# Antibody replacements against a saposin B-type domain

The target is a saposin B-type domain-containing protein from Percomorphaceae.

Target sequence (residues named without a prefix): MLTDAEAITFCTLCLFIIKKLESLLPKNMTEDAIKKVMGEVCNLMPEHYKDQCDDFINKYGVEIVEFLLSSAAPHTICTLLHLCLFNEQPVPGLSLLLYS

Starting Fv (heavy chain H:, light chain L:, each numbered sequentially): VH: EVKLHQSGAELVNPGASVKISCKAPGYTDDLKSMEWVKQRPGHGLEWIGEIDPEDGDTNYNEKFKDKATFTADTSSNTAYMQLSSLTSDDSAVYYCAKDPYVYWGQGTTVTVSS VL: DIELTQSPSSMYASLGERVTITCKASQDIGRLLNWFQQKPGKSPKTLIYHTRYLRDGVPSRFSGSGSGQDYSLIISSLEFEDMGIYYCLQKISGSATFGGGTKLELK

In silico complex, binder last:
Amino acid sequence: MLTDAEAITFCTLCLFIIKKLESLLPKNMTEDAIKKVMGEVCNLMPEHYKDQCDDFINKYGVEIVEFLLSSAAPHTICTLLHLCLFNEQPVPGLSLLLYS
Amino acid sequence: EVKLHQSGAELVNPGASVKISCKAPGYTDDLKSMEWVKQRPGHGLEWIGEIDPEDGDTNYNEKFKDKATFTADTSSNTAYMQLSSLTSDDSAVYYCAKDPYVYWGQGTTVTVSS
Amino acid sequence: DIELTQSPSSMYASLGERVTITCKASQDIGRLLNWFQQKPGKSPKTLIYHTRYLRDGVPSRFSGSGSGQDYSLIISSLEFEDMGIYYCLQKISGSATFGGGTKLELK
């Protein structure tokens, strides 16, 4: 169960949150739409990660709005926030945890 | 490093068409629209438009709406730009870029002979 | 339509000098502005994404700032390898605008 609580990296968390935000938003998103979806996105996390999601949104919310308005890709956003290394990918299995 | 690969240089006659390809490697699964850019000496960079490879949606700069046509093949991670009715004003280096403008192609030189 | 006006169009600077290049937008663009460097015969290279975020591998002597309509690229101490043309870009979904470029040459 390494992937449940201790193995998730800030990169993996960032990528998942940003990908989820993008899936909930239209292509021609507005600042208000982004802020609304950001207020809801952490409810989609497994219970164990909801606090980490809330902390992430609180810390990076302004930057996330700015980057999403520029149509930046999730990996680009997370690299620019210094949470991912270049070419770093999410840990396999996170999606199984989040959808189970 | 992710790098876009464009097709080679073209020497073409006036009135002809040319089709430029731009291939993205498969390492990034969340790449955004493919952007197309024109550069002529003394004219800087001009945005031609973009295509979303997932659904084929396009947006064109009005200046290029009757000049450029975008297509994409998601199975090969390749986008295409066709330039039609070529004139000497179309002689330029053409770039593709993604995410947006984080990854650039190497450029494709199009020369329209006189 | 958004217009970006770069200043100066060209400049000369000495090694070690602090260089400032500006980009003025025709309306508030909410920090949605990128900076690129292009050397002769090469593709553009992204330096700064979204006003102030340096791309990996870009030297720390490069920085960006700005808000609203007024943006700047700063090179704190010019090095020989910094010669080239610098462009700003504003990108939103479905539209993009480039600045006219600033040519930076050694004095």

None of these binders has been made or assayed, so all structures and binding effects are predictions.

## The CDR3 loops and their neighbours

Round 1. What does H:Tyr103→Phe do at the end of CDR-H3?

Result: Predicted binding is essentially unchanged, and the starting sequence remains the working design. Either ring rests against Phe86, suggesting that the hydroxyl adds little.

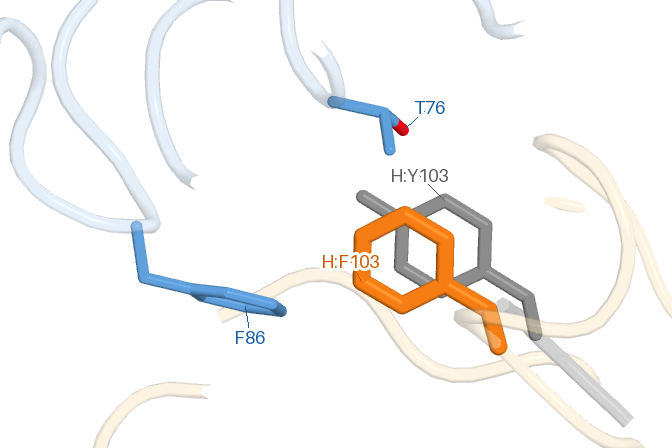
H:Tyr103→Phe beside Thr76 and Phe86, with the old side chain gray, the new one orange and target residues blue. Each close-up shows one of several predicted models, with close polar atoms joined by dashes; the text counts only contacts that most of the models share.

Round 2. How do H:Ser33→Asn in CDR-H1 and L:Ser93→Asn in CDR-L3 fare together?

Result: The pair is predicted to strengthen binding and enters the working design. Neither serine engaged the target much. H:Asn33 now grazes Ser71, and L:Asn93 makes a backbone-to-backbone hydrogen bond with Leu69. This may outweigh lost contacts, including the H:Asp29 salt bridge to Lys19, though neither replacement can be credited alone.

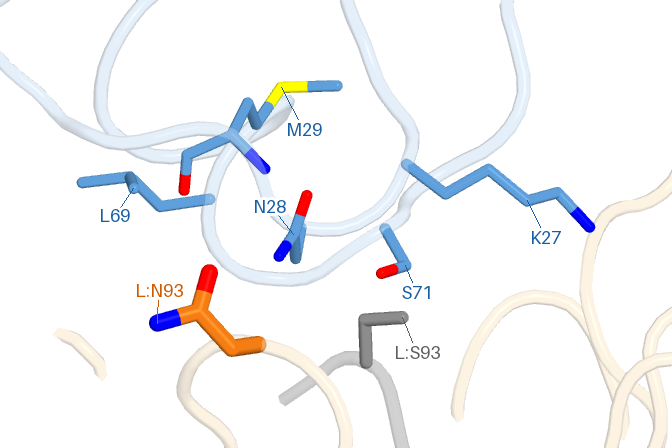
L:Ser93→Asn with Lys27, Asn28, Met29, Leu69 and Ser71.

Round 3. What follows from L:Tyr49→Gly, in the framework beside CDR-L2?

Result: Affinity is expected to fall, so tyrosine stays. Its ring covered Phe67 and Leu80, a hydrophobic patch that glycine has no side chain to fill. The variant cannot be placed reliably on the target.

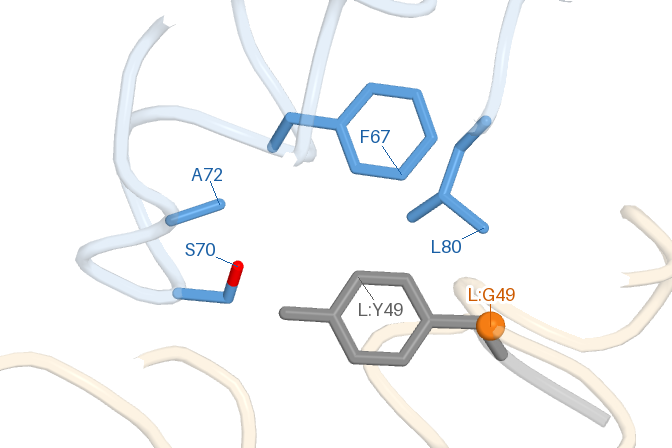
L:Tyr49→Gly with Phe67, Ser70, Ala72 and Leu80.

Round 4. What about H:Pro100→Gly with L:Lys91→His, one in each CDR3?

Result: These are predicted to weaken binding and are dropped. Proline lay against Ser70 and Ala72, while lysine only brushed Leu69 through Ser71. Glycine may loosen the loop, but the new binding geometry is uncertain and either replacement could be responsible.

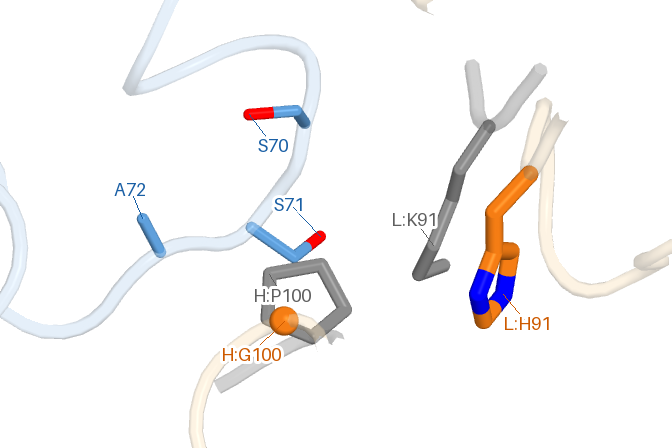
H:Pro100→Gly and L:Lys91→His near Ser70, Ser71 and Ala72.

Round 5. How does L:Asn93→Asp affect CDR-L3?

Result: It is expected to reduce affinity, and asparagine remains. The bond to Leu69 used backbone atoms that aspartate also has, yet no dependable complex emerges. A negative charge may be unwelcome here.

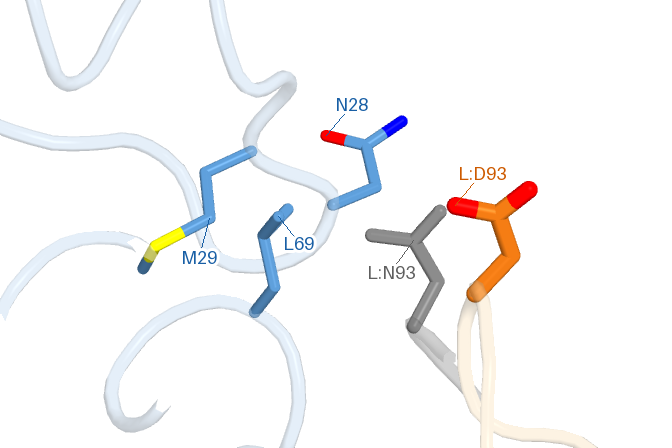
L:Asn93→Asp overlaid on the earlier complex, near Asn28, Met29 and Leu69.

## The CDR1 loops and charged positions

Round 6. What happens with L:Leu32→Gly in CDR-L1?

Result: Weaker binding is predicted, so leucine is kept. It nestled against Glu66 and Leu69, whereas glycine makes no lasting contact. The L:Asn93 bond to Leu69 also disappears, and new hydrogen bonds to Ser70 and His82 apparently cannot compensate.

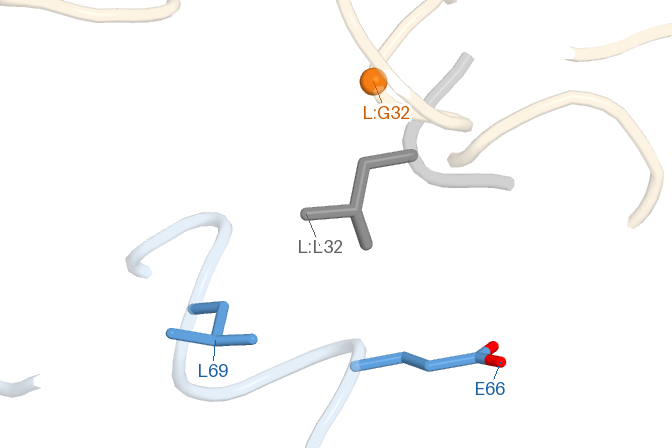
L:Leu32→Gly beside Glu66 and Leu69.

Round 7. What comes of combining H:Asp99→Glu in CDR-H3 with L:Tyr49→Lys?

Result: The combination is expected to reduce affinity sharply and is discarded. Aspartate sat against Ala73 and hydrogen-bonded to Thr76, a fit that longer glutamate might overshoot. Lysine would bring charge to hydrophobic Phe67 and Leu80. Without a trustworthy complex, both explanations remain tentative.

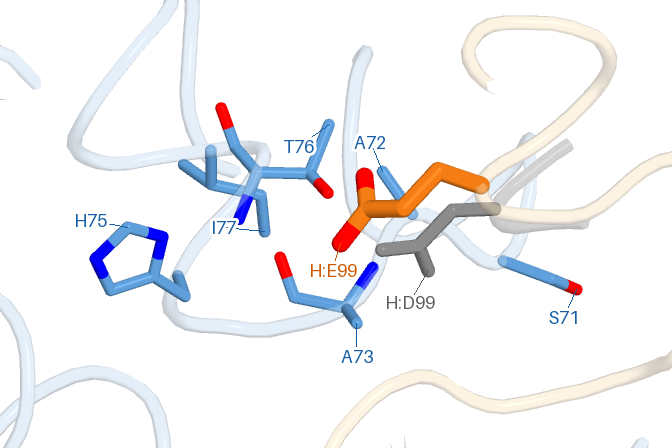
H:Asp99→Glu overlaid on the earlier complex, near Ala73, Thr76 and their neighbours.

Round 8. How do H:Lys32→Ile in CDR-H1 and H:Asp55→Tyr in CDR-H2 perform?

Result: They are predicted to weaken binding greatly and are not retained. The original residues formed salt bridges with Glu22 and Lys27, respectively, which uncharged side chains cannot reproduce. The variant's placement is unresolved, as is each replacement's share of the loss.

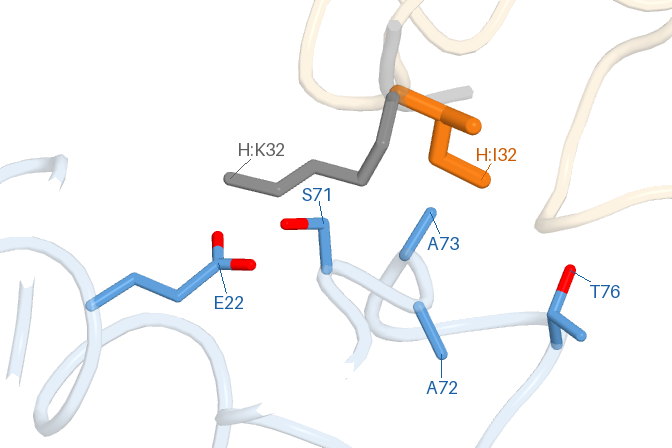
H:Lys32→Ile overlaid on the earlier complex, near Glu22, Ser71, Ala72, Ala73 and Thr76.

Round 9. What about H:Tyr27→Thr with L:Gly30→Leu, one in each CDR1?

Result: A large gain in affinity is expected, and both join the working design. Threonine gives up tyrosine's contact with Phe86 and skims Gln89. Leucine lightly meets Glu31 and Leu69, where glycine had no consistent partner. Meanwhile, H:Val102 moves from Thr76 to Leu80, and L:Lys91 hydrogen-bonds to the Ser70 backbone. The faint direct contacts hardly explain the gain, which may reflect a broader resettling.

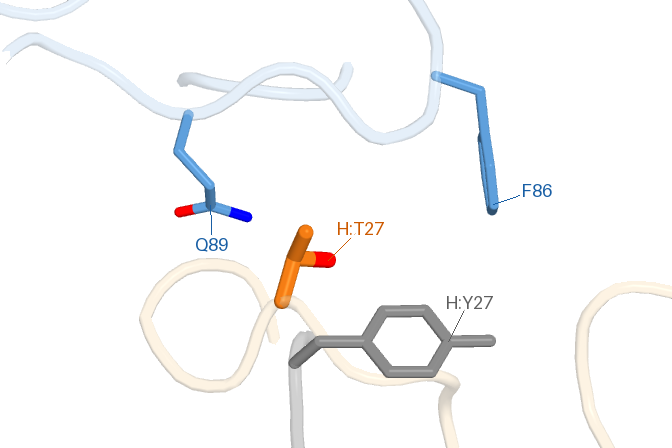
H:Tyr27→Thr near Phe86 and Gln89.

## The light-chain face

Round 10. What does L:Tyr49→Leu do?

Result: Expected affinity stays about level, and the working design keeps tyrosine. Leucine holds Leu80 but loses Phe67, while L:Arg31 gains a salt bridge to Glu66. Compared with glycine, this suggests that hydrophobic bulk matters more than an aromatic ring.

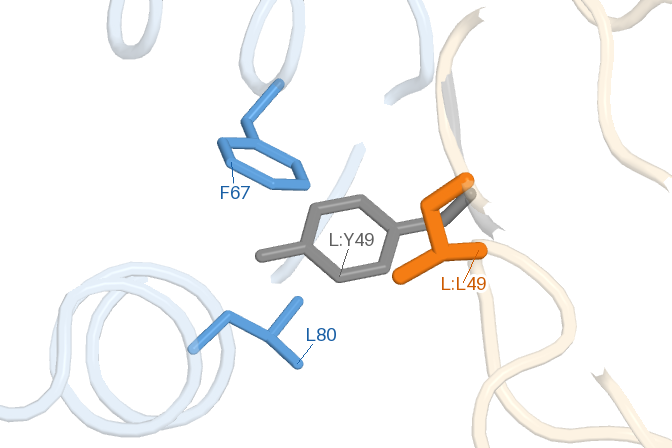
L:Tyr49→Leu beside Phe67 and Leu80.

Round 11. How does CDR-L2 respond to L:Arg52→Ile with L:Asp56→Tyr?

Result: Binding is predicted to weaken markedly, so neither is adopted. Isoleucine loses arginine's salt bridge to Glu66 and finds no other partner. Tyrosine exchanges aspartate's hydrogen bond to His82 for contact with Phe86. That added packing seems a poor trade for the polar pairings.

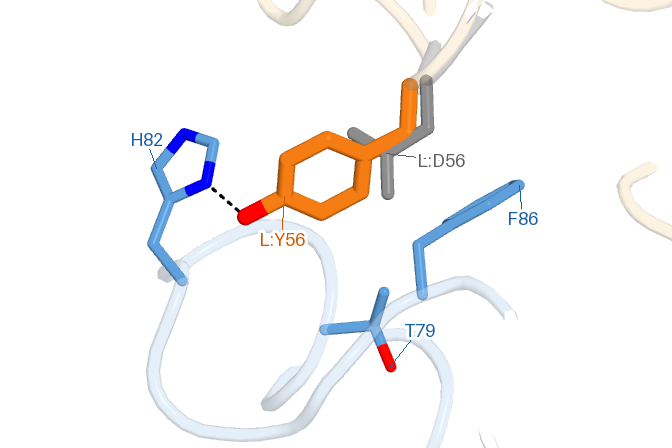
L:Asp56→Tyr near Thr79, His82 and Phe86, with the old binder overlaid on the new complex.

Round 12. What does L:Asn93→Asp do in the current working design?

Result: Here it is expected to reduce affinity steeply, and asparagine stays. Asparagine now lies against Asn28 and hydrogen-bonds to the backbones of Met29 and Leu69; aspartate keeps none of this. The shapes are similar, but aspartate is charged and lacks a side-chain hydrogen-bond donor, which may explain both rounds testing it.

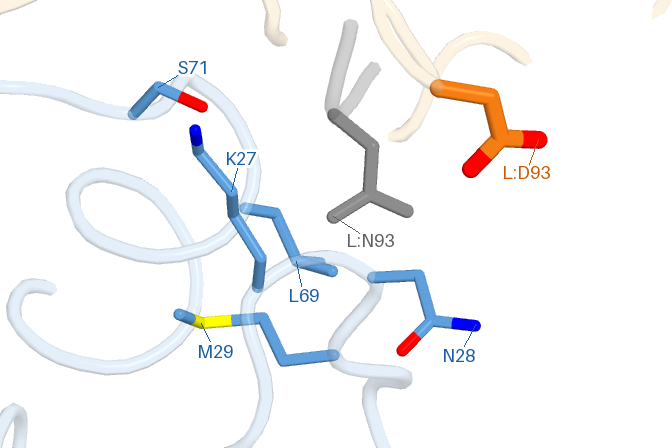
L:Asn93→Asp with Lys27, Asn28, Met29, Leu69 and Ser71.

Round 13. What follows from L:Tyr49→Val together with L:Asn93→Val?

Result: The pair is predicted to weaken binding and is set aside. L:Val49 still reaches Phe67 and Leu80. L:Val93 keeps the Leu69 backbone bond and meets Ser71, but loses Asn28 and Met29. The missing amide is a plausible cause, although the smaller residue at L:49 could contribute.

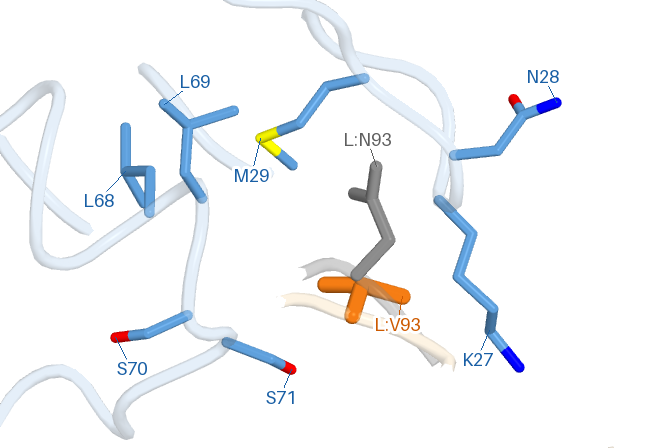
L:Asn93→Val near Lys27 through Met29 and Leu68 through Ser71.

## CDR-H1 and the surrounding loops

Round 14. What is the effect of H:Asp30→Pro in CDR-H1?

Result: Proline is expected to enhance affinity and is carried forward. Aspartate lay along Ala73 through His75, bonding to the His75 and Thr76 backbones. Proline makes no sustained contact, but H:Asp29 takes over at Ala73 and His75, and H:Thr27 reaches Phe86. Its constrained backbone may help position these neighbours.

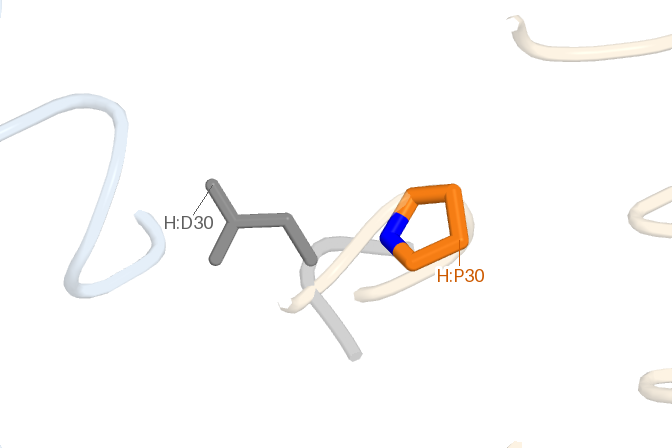
H:Asp30→Pro, with the old binder overlaid on the new complex.

Round 15. And H:Leu31→Ser, one position along?

Result: Much weaker binding is predicted, so leucine remains. Neither residue steadily touches the target, yet H:Thr27 leaves Phe86, and H:Asp29 and H:Asn33 lose their bonds to the His75 and Ser71 backbones. H:Asp29 also approaches the like-charged Glu22. Leucine probably supports the loop's shape.

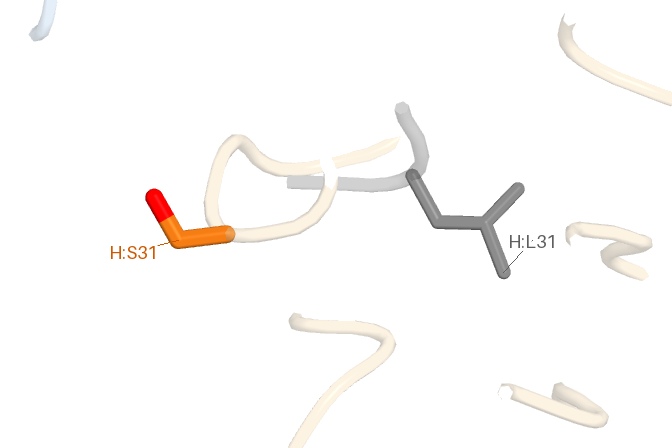
H:Leu31→Ser, with the old binder overlaid on the new complex.

Round 16. What if H:Leu31→Ser is paired with H:Val102→Ile in CDR-H3?

Result: This too is expected to reduce affinity substantially and is dropped. Isoleucine contacts Thr76 where valine contacted Leu80, and the H:Thr27 and H:Asp29 contacts with Phe86 and His75 vanish again. Serine alone already gave a large predicted loss, leaving isoleucine's own effect unclear.

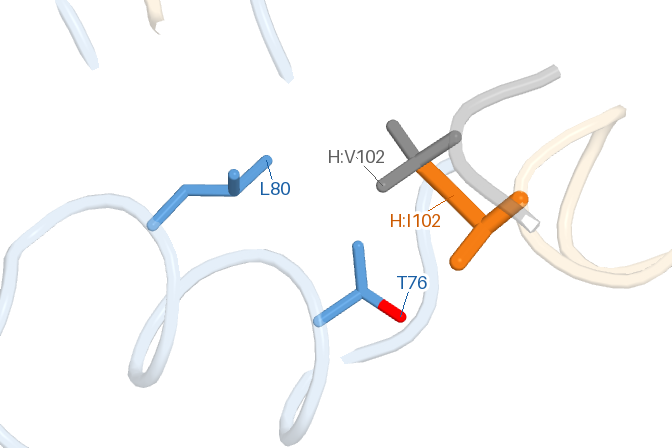
H:Val102→Ile between Thr76 and Leu80.

Round 17. How do H:Asp57→Glu and L:Tyr53→Ile, one in each CDR2, fare?

Result: They are predicted to weaken binding, and the working design stands. Glutamate turns a marginal contact with Lys27 into a salt bridge, while isoleucine meets Phe67 instead of tyrosine's partner, Glu63. However, H:Asp29 and H:Asp99 lose interactions with Ala73, and H:Thr27 loses Phe86. These losses may outweigh the new contacts.

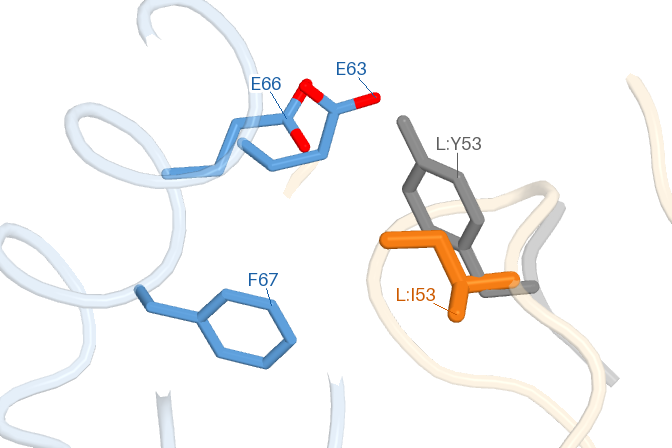
L:Tyr53→Ile near Glu63, Glu66 and Phe67.

## What this target wants from a binder

The best design comes from round 14 and carries H:Tyr27→Thr, H:Asp30→Pro, H:Ser33→Asn, L:Gly30→Leu and L:Ser93→Asn. It is predicted to bind far more strongly than the start, with a confidently modelled interface.

Final sequence: VH: EVKLHQSGAELVNPGASVKISCKAPGTTDPLKNMEWVKQRPGHGLEWIGEIDPEDGDTNYNEKFKDKATFTADTSSNTAYMQLSSLTSDDSAVYYCAKDPYVYWGQGTTVTVSS VL: DIELTQSPSSMYASLGERVTITCKASQDILRLLNWFQQKPGKSPKTLIYHTRYLRDGVPSRFSGSGSGQDYSLIISSLEFEDMGIYYCLQKINGSATFGGGTKLELK

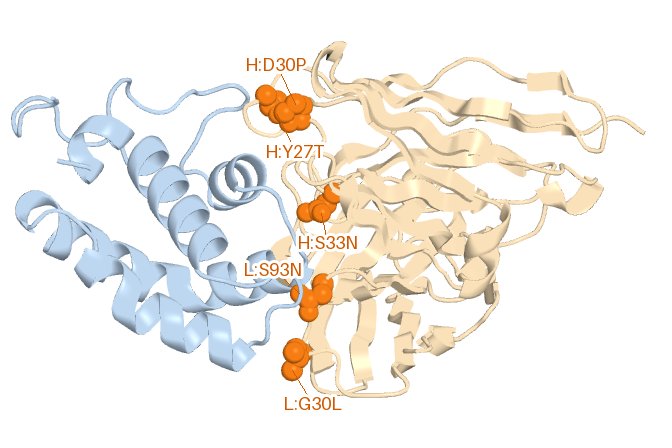
The final complex, with the target pale blue, the binder pale orange and side chains that differ from the start as orange spheres.

The predictions favor hydrophobic bulk at L:49, either tyrosine or leucine, facing the Phe67 and Leu80 patch, and leucine at L:32 against Glu66 and Leu69. H:Pro100 and H:Val102 add packing at Ala72 and Leu80.

They also favor short polar side chains along the target's backbone: L:Asn93 at Met29 and Leu69, H:Asn33 at Ser71, H:Asp99 at Ala73 and Thr76, and H:Asp29 at His75. Complementary charges accompany these, with H:Lys32 facing Glu22, H:Asp52 and H:Asp55 facing Lys27, and L:Arg52 facing Glu66, while L:Asp56 hydrogen-bonds to His82. Several of these were changed only in pairs or not at all, so their individual weight is uncertain. H:Pro30 and H:Leu31 appear to matter through loop shape.

On these predictions, avoid glycine at L:32 or L:49, aspartate at L:93, serine at H:31, and combinations that trade the charged pairings for hydrophobic side chains.